User: The target is a neutral zinc metallopeptidase from Alphaproteobacteria: MTAPDLERFDALARAAYQRLPAAFRALCGNVVIHVAEEPEPEILREMGISDPLELSGLFEGVPFGEAEDAAPSHVHLYRRAILAEAAEEGIGLEELVTHVLVHEIGHHFGLSDEDMHAIEEAAE

The starting design is a 90-residue minibinder: MSDKEIDELIDRILSGIKDEEIRKKVRNYAQAIVALYNTEKKRPELKEVVAADVAGYANRIGALLKDVSNEIFDELMAALNEYYEEEMRQ

The predicted pose of the binder on its target:
Amino acid sequence: MTAPDLERFDALARAAYQRLPAAFRALCGNVVIHVAEEPEPEILREMGISDPLELSGLFEGVPFGEAEDAAPSHVHLYRRAILAEAAEEGIGLEELVTHVLVHEIGHHFGLSDEDMHAIEEAAE
Amino acid sequence: MSDKEIDELIDRILSGIKDEEIRKKVRNYAQAIVALYNTEKKRPELKEVVAADVAGYANRIGALLKDVSNEIFDELMAALNEYYEEEMRQ
Repeated sequence: MTAPDLERFDALARAAYQRLPAAFRALCGNVVIHVAEEPEPEILREMGISDPLELSGLFEGVPFGEAEDAAPSHVHLYRRAILAEAAEEGIGLEELVTHVLVHEIGHHFGLSDEDMHAIEEAAE
Repeated sequence: MSDKEIDELIDRILSGIKDEEIRKKVRNYAQAIVALYNTEKKRPELKEVVAADVAGYANRIGALLKDVSNEIFDELMAALNEYYEEEMRQ
């Protein structure tokens, strides 16, 4: 049993995104999924976060419908934080990645917690 | 009808399902349909994509309830359709 390296983590994140309902993915418009070990120090400073393991994901982008040329949305997933949370909570890695994706995207677009949980639970 | 009211109605309709695993899966798919309708309310241009996703979840519900109860399936789909009609008219 081996934790995925960054390349395998990237593939896992992309697969998790593709299993989401088509309507939910359409909220993002054009999306670029970024994986990294940790957030850049500049991001941590801007968010007031001292421990990089506290930030599992970050959504950066223009709200859907505001840019006619469809500038891409950017979803960041941070491997070290996600692996640590999965181990601490005893949650499957794929399940946690799905959770982070749904909640970063859904929260940004104003979906209720209940709707986000429903999408997450149905993403099998 | 509010999100709480549709959730309570779903739970009442599904209370007749004795197999807890089937009941939980049907509930999850029904709640996903509600979430997709709420997504369409926020983003009406997604109507066709939402309809396709909803049809997929409805087919999964139908498959799970095939040998359980046609009446429960009919009641559930009617409740979800009523929720949709009320929410889209607002």

Where do they meet?

Model: The site spans two stretches of the target. P21, A22, A23, F24, A26 and L27 form a hydrophobic patch. The stretch from F109 to A122 mixes nonpolar L111, A118 and I119 with acidic E114, D115 and E121. The binder's second helix reaches both stretches, while its third lies mainly over the hydrophobic patch. All structures and shifts in binding described here are computed, with no measurement to confirm them.

User: What does D3W do in the binder's first helix?

Model: D3W is predicted to boost binding greatly, and this mutant becomes the incumbent, the design that further changes build on. D3 puts a negative charge near the target's D115. Tryptophan instead hydrogen-bonds to D115 and rests against target E114, D115 and A118. The gain probably combines relief from repulsion with new packing.

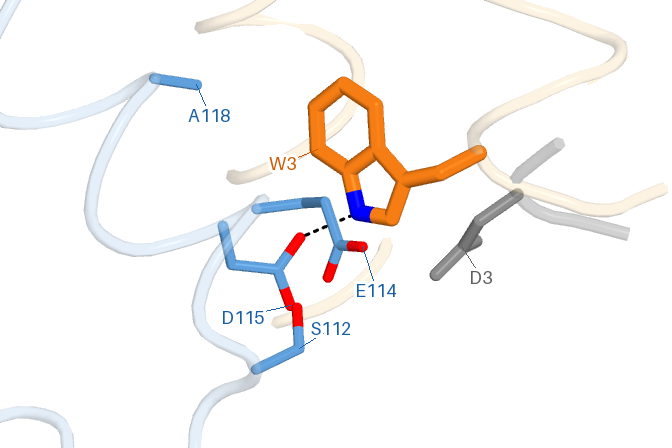
D3W is shown near target S112, E114, D115 and A118, with the old side chain gray, the new one orange and target residues blue. Here and below, any dashes link polar atoms that lie close in one sampled model; the description keeps to bonds found in a majority of the models.

User: What about A35F in the second helix?

Model: The A35F mutant is a far poorer predicted binder and is dropped. The alanine's methyl group sits against target D115 and I119, whereas with phenylalanine the binder cannot be placed reliably. The ring is probably too large for the gap between the helices.

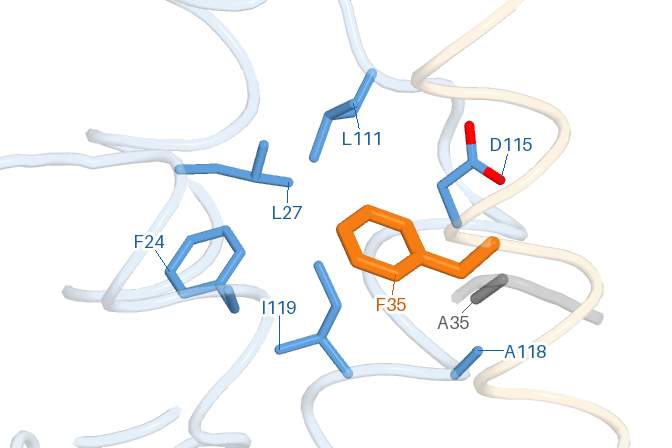
A35F is shown with target F24, L27, L111, D115, A118 and I119.

User: And Y29R, earlier in that helix?

Model: Y29R is predicted to diminish binding, so the incumbent stays. Y29 only grazes target A122. Arginine hydrogen-bonds to the backbone of target E124, but the binder also shifts on the target, which may cost more than the bond supplies.

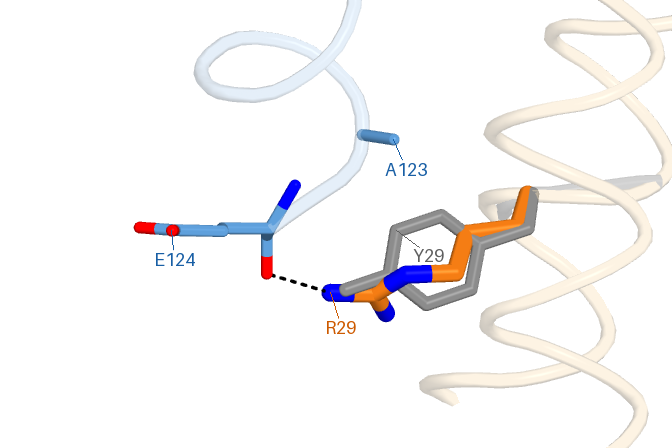
Y29R appears beside target A123 and E124, with the old binder laid onto the new pose.

User: How do W3N, Y29W and A35I fare together?

Model: They make a much poorer predicted binder, and none is kept. In the incumbent, W3 lies on target E114, D115 and A118, Y29 brushes A122, and A35 meets D115 and I119. The mutant has no dependable bound arrangement to compare. Losing W3 and crowding position 35 are both plausible causes, but the changes cannot be separated.

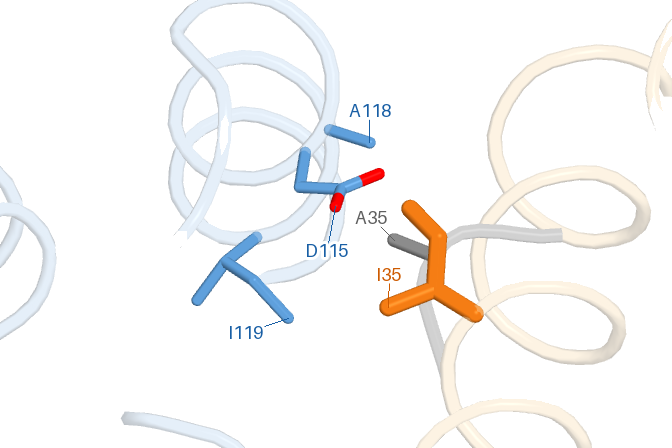
A35I is shown with target D115, A118 and I119.

User: What of W3E, A32W and V49E?

Model: Predicted binding diminishes sharply, and the incumbent holds. Besides replacing W3, this mutant alters A32 in the second helix, which lightly touches target A118 and A122, and V49 in the third, which rests on target A22 and A23. No trustworthy complex emerges. Added negative charge or bulk at position 32 could be responsible.

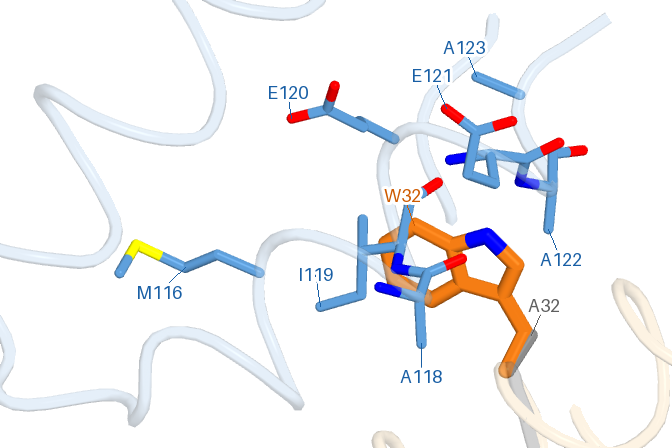
A32W appears with target M116 and A118 through A123, with the mutant laid onto the earlier design's pose.

User: What happens with N38L in the second helix?

Model: N38L is predicted to diminish binding severely, so asparagine stays. N38 both touches and hydrogen-bonds to target D115, while the mutant's placement is uncertain. Leucine is similar in size but its side chain cannot donate a hydrogen bond, which suggests that this carboxylate needs a polar partner.

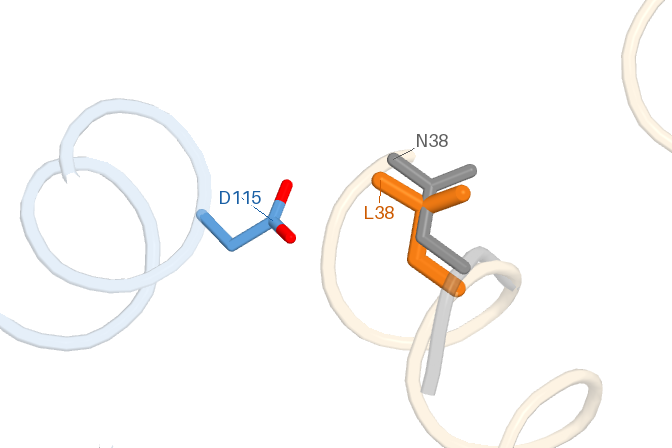
N38L is shown beside target D115.

User: How does A35L compare with the incumbent?

Model: It is a far poorer predicted binder and is set aside. Alanine's fit against target D115 and I119 gives way to a complex that cannot be modelled with confidence. Leucine and phenylalanine each have this effect alone, pointing to a size limit that hydrophobicity does not overcome.

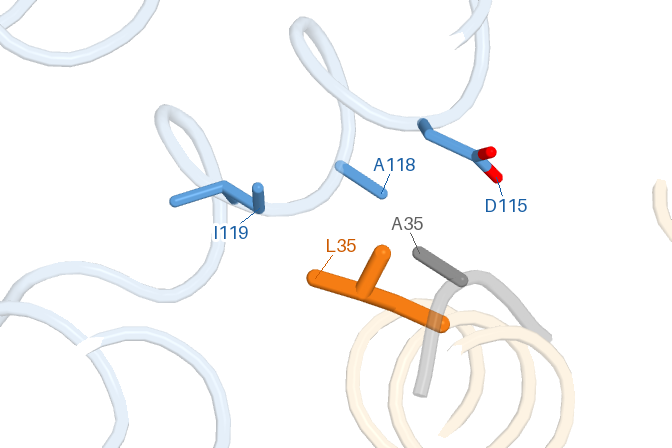
A35L appears with target D115, A118 and I119.

User: What about Q31R, also in the second helix?

Model: Q31R is predicted to boost binding and joins W3 in the incumbent. Glutamine makes only glancing contact with target A118, whereas arginine forms a salt bridge with target E121. A long, positive side chain seems well suited to this acidic helix.

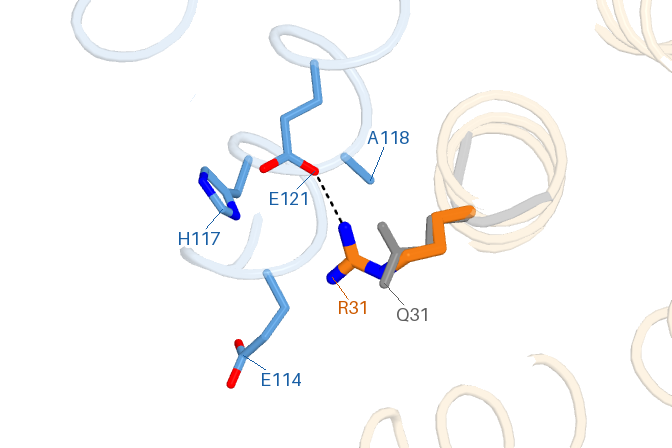
Q31R is shown with target E114, H117, A118 and E121.

User: And V49E by itself?

Model: V49E leaves predicted binding about the same and is not adopted. Valine contacts target A22 and A23, and glutamate keeps only A23. Elsewhere, binder L36 regains contact with target I119. This tolerance suggests that V49E is not the main problem in its combination with W3E and A32W.

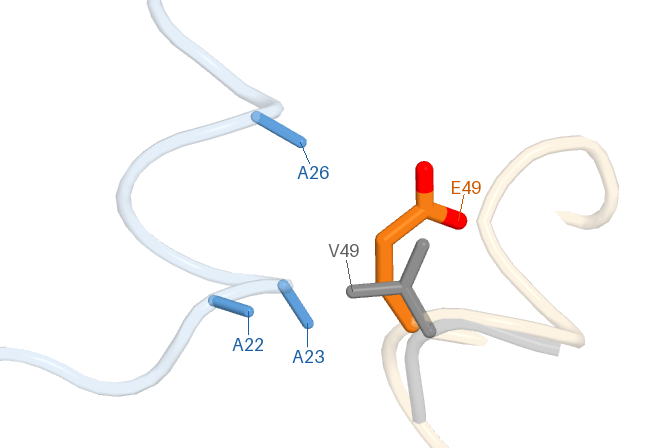
V49E appears with target A22, A23 and A26.

User: What does W3Y do?

Model: W3Y gives a poorer predicted binder, so W3 remains. Tyrosine still lies against target E114, but lacks tryptophan's contacts with D115 and A118, including the hydrogen bond. Binder R31 also loses its bridge to target E121, and binder K42 comes away from target L111. The smaller ring apparently cannot stand in for the indole.

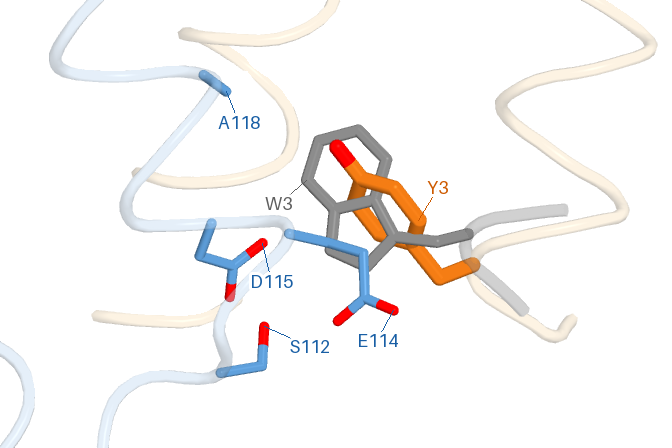
W3Y is shown with target S112, E114, D115 and A118.

User: And W3E alone?

Model: W3E is predicted to diminish binding and is discarded. Tryptophan's packing and hydrogen bond are replaced by a negative charge near target E114 and D115, probably bringing back the repulsion of the starting aspartate. Binder R31 also leaves target E121 to touch E114 and pair with D115, which does not appear to compensate.

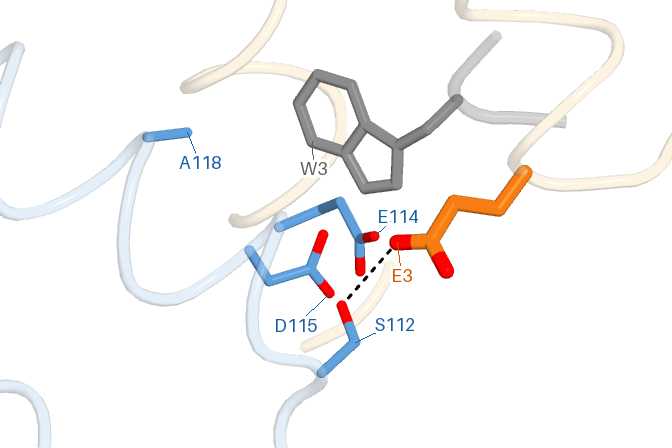
W3E appears with target S112, E114, D115 and A118.

User: How does Y29R behave now that the binder has R31?

Model: Here Y29R makes little difference to predicted binding, and tyrosine is retained. Its faint contact with target A122 is gone, and arginine finds no consistent partner. The same change is unfavorable alongside Q31, so its effect may depend on context, but it helps in neither setting.

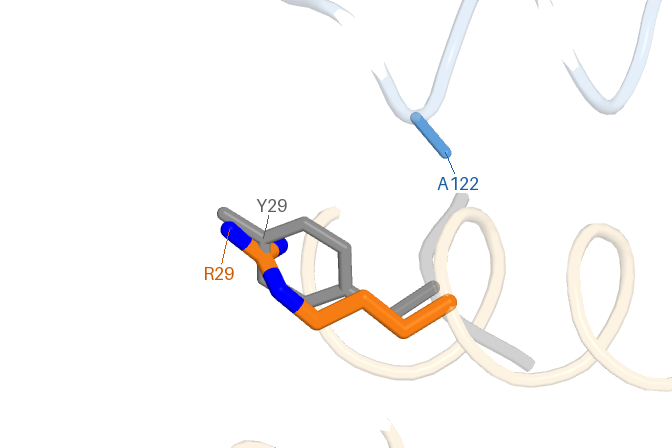
Y29R is shown near target A122.

User: What comes of combining T39I, V49K and E87L?

Model: This mutant is a better predicted binder, and all three changes enter the incumbent. In the second helix, T39 contacts only target L27, while isoleucine reaches F24, L27 and L111. At binder position 49, lysine lies along target A23 and A26, where valine meets A22 and A23. Position 87, in the fourth helix, has no lasting target contact before or after. Binder L36 also picks up target I119.

Fuller hydrophobic packing by I39 is an appealing explanation, but no mutant isolates it, so the credit belongs to the set.

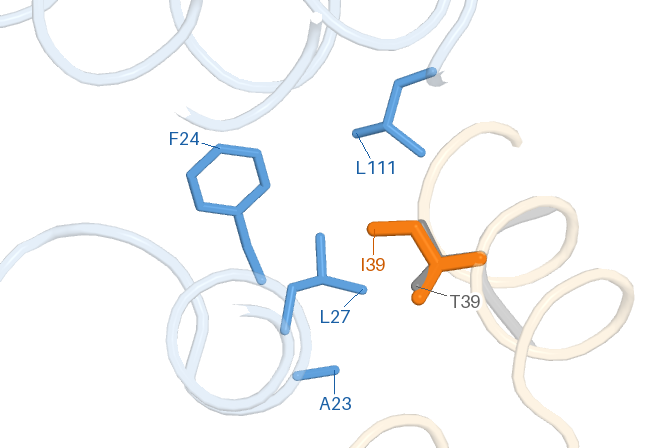
T39I appears with target A23, F24, L27 and L111.

User: What about D53N in the third helix?

Model: Predicted binding diminishes with D53N, so aspartate is kept. Both residues hydrogen-bond to the backbone of target A22 and A23, but asparagine loses the packing against P21 and A22. Binder L36 also parts from target P21 and I119, although binder R43 gains a hydrogen bond to the backbone of target L27 and binder L46 settles against that residue. A carboxylate may suit the backbone NH groups at the start of this target helix better than a neutral amide does.

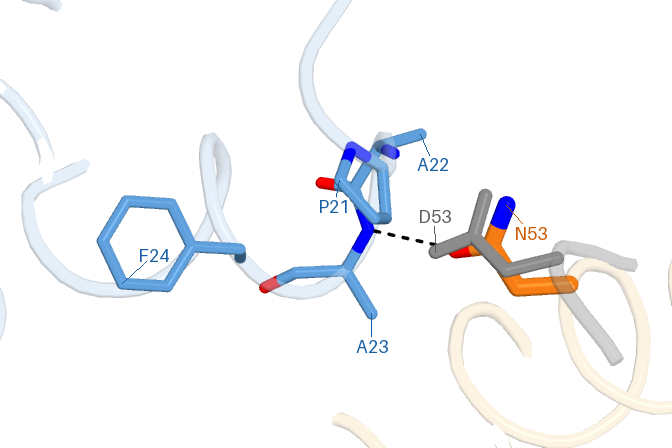
D53N is shown with target P21, A22, A23 and F24.

User: And L36Y in the second helix?

Model: L36Y is a much poorer predicted binder, leaving the incumbent in place. Leucine sits on target P21 and I119. Tyrosine keeps both and adds A23 and F24, while binder R43 loses target L27. These contacts do not explain so large a drop, though crowding or a buried hydroxyl might.

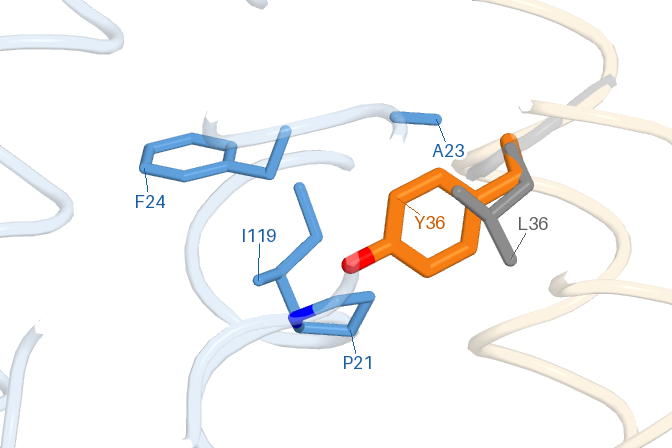
L36Y appears with target P21, A23, F24 and I119.

User: What does K49R do?

Model: Predicted binding is essentially unchanged by K49R, and lysine stays. Both side chains lie across target A23 and A26. Since glutamate also performs about like valine here, charge seems to matter little at this position.

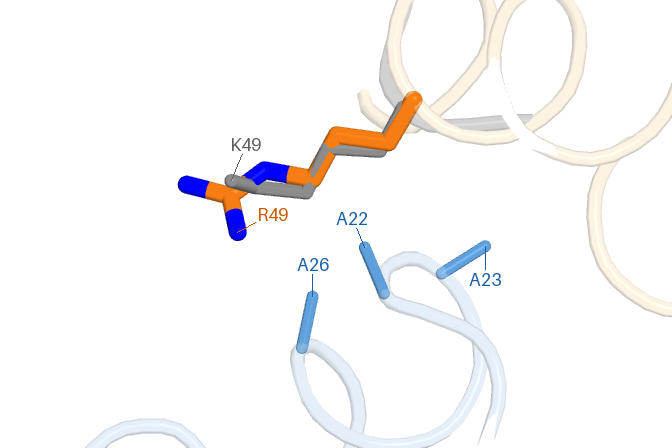
K49R is shown with target A22, A23 and A26.

User: How about R31I with R43Q and E45L?

Model: Together they are predicted to diminish binding, and none is carried forward. Isoleucine at position 31 trades the salt bridge to target E121 for contact with A118. In the binder's loop, Q43 only skims target L27, which R43 rests against, and position 45 has no stable contact either way. Binder L46 gains target L27 while binder L36 loses target I119. The missing salt bridge is a likely contributor, given Q31R, but is not isolated here.

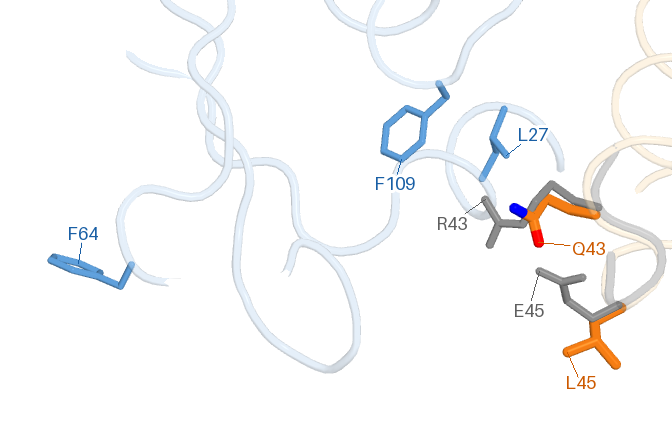
R43Q and E45L appear with target L27, F64 and F109.

User: Which design is best overall?

Model: The incumbent carrying D3W, Q31R, T39I, V49K and E87L is a far better predicted binder than the start, with a confidently modelled interface. Its sequence is: MSWKEIDELIDRILSGIKDEEIRKKVRNYARAIVALYNIEKKRPELKEKVAADVAGYANRIGALLKDVSNEIFDELMAALNEYYEELMRQ

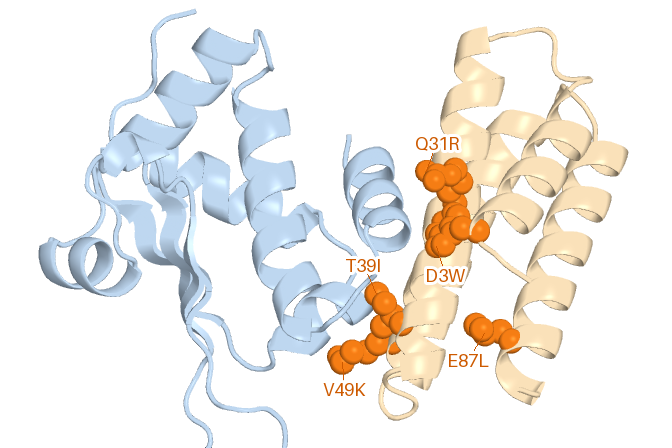
The whole final complex is shown with the target pale blue, the binder pale orange and side chains that differ from the start as orange spheres.

User: What does this target want from a binder?

Model: Along the target's acidic helix, the predictions favor tryptophan at binder position 3 for packing and a hydrogen bond to D115, arginine at 31 to pair with E121, a small alanine at 35, and asparagine at 38 as a polar partner for D115. Over the hydrophobic patch, they favor leucine at binder position 36 and aspartate at 53, which meets the backbone of target A22 and A23. Isoleucine at 39 covers target F24, L27 and L111, though its support comes only from a combined change. Binder position 49 accepts varied side chains.

The predictions argue against negative charge or tyrosine at binder position 3, bulk at 35, tyrosine at 36, leucine at 38 and a neutral amide at 53, and they show no benefit from arginine at 29. They favor side chains matched to the local space and polarity over those that simply touch more of the target.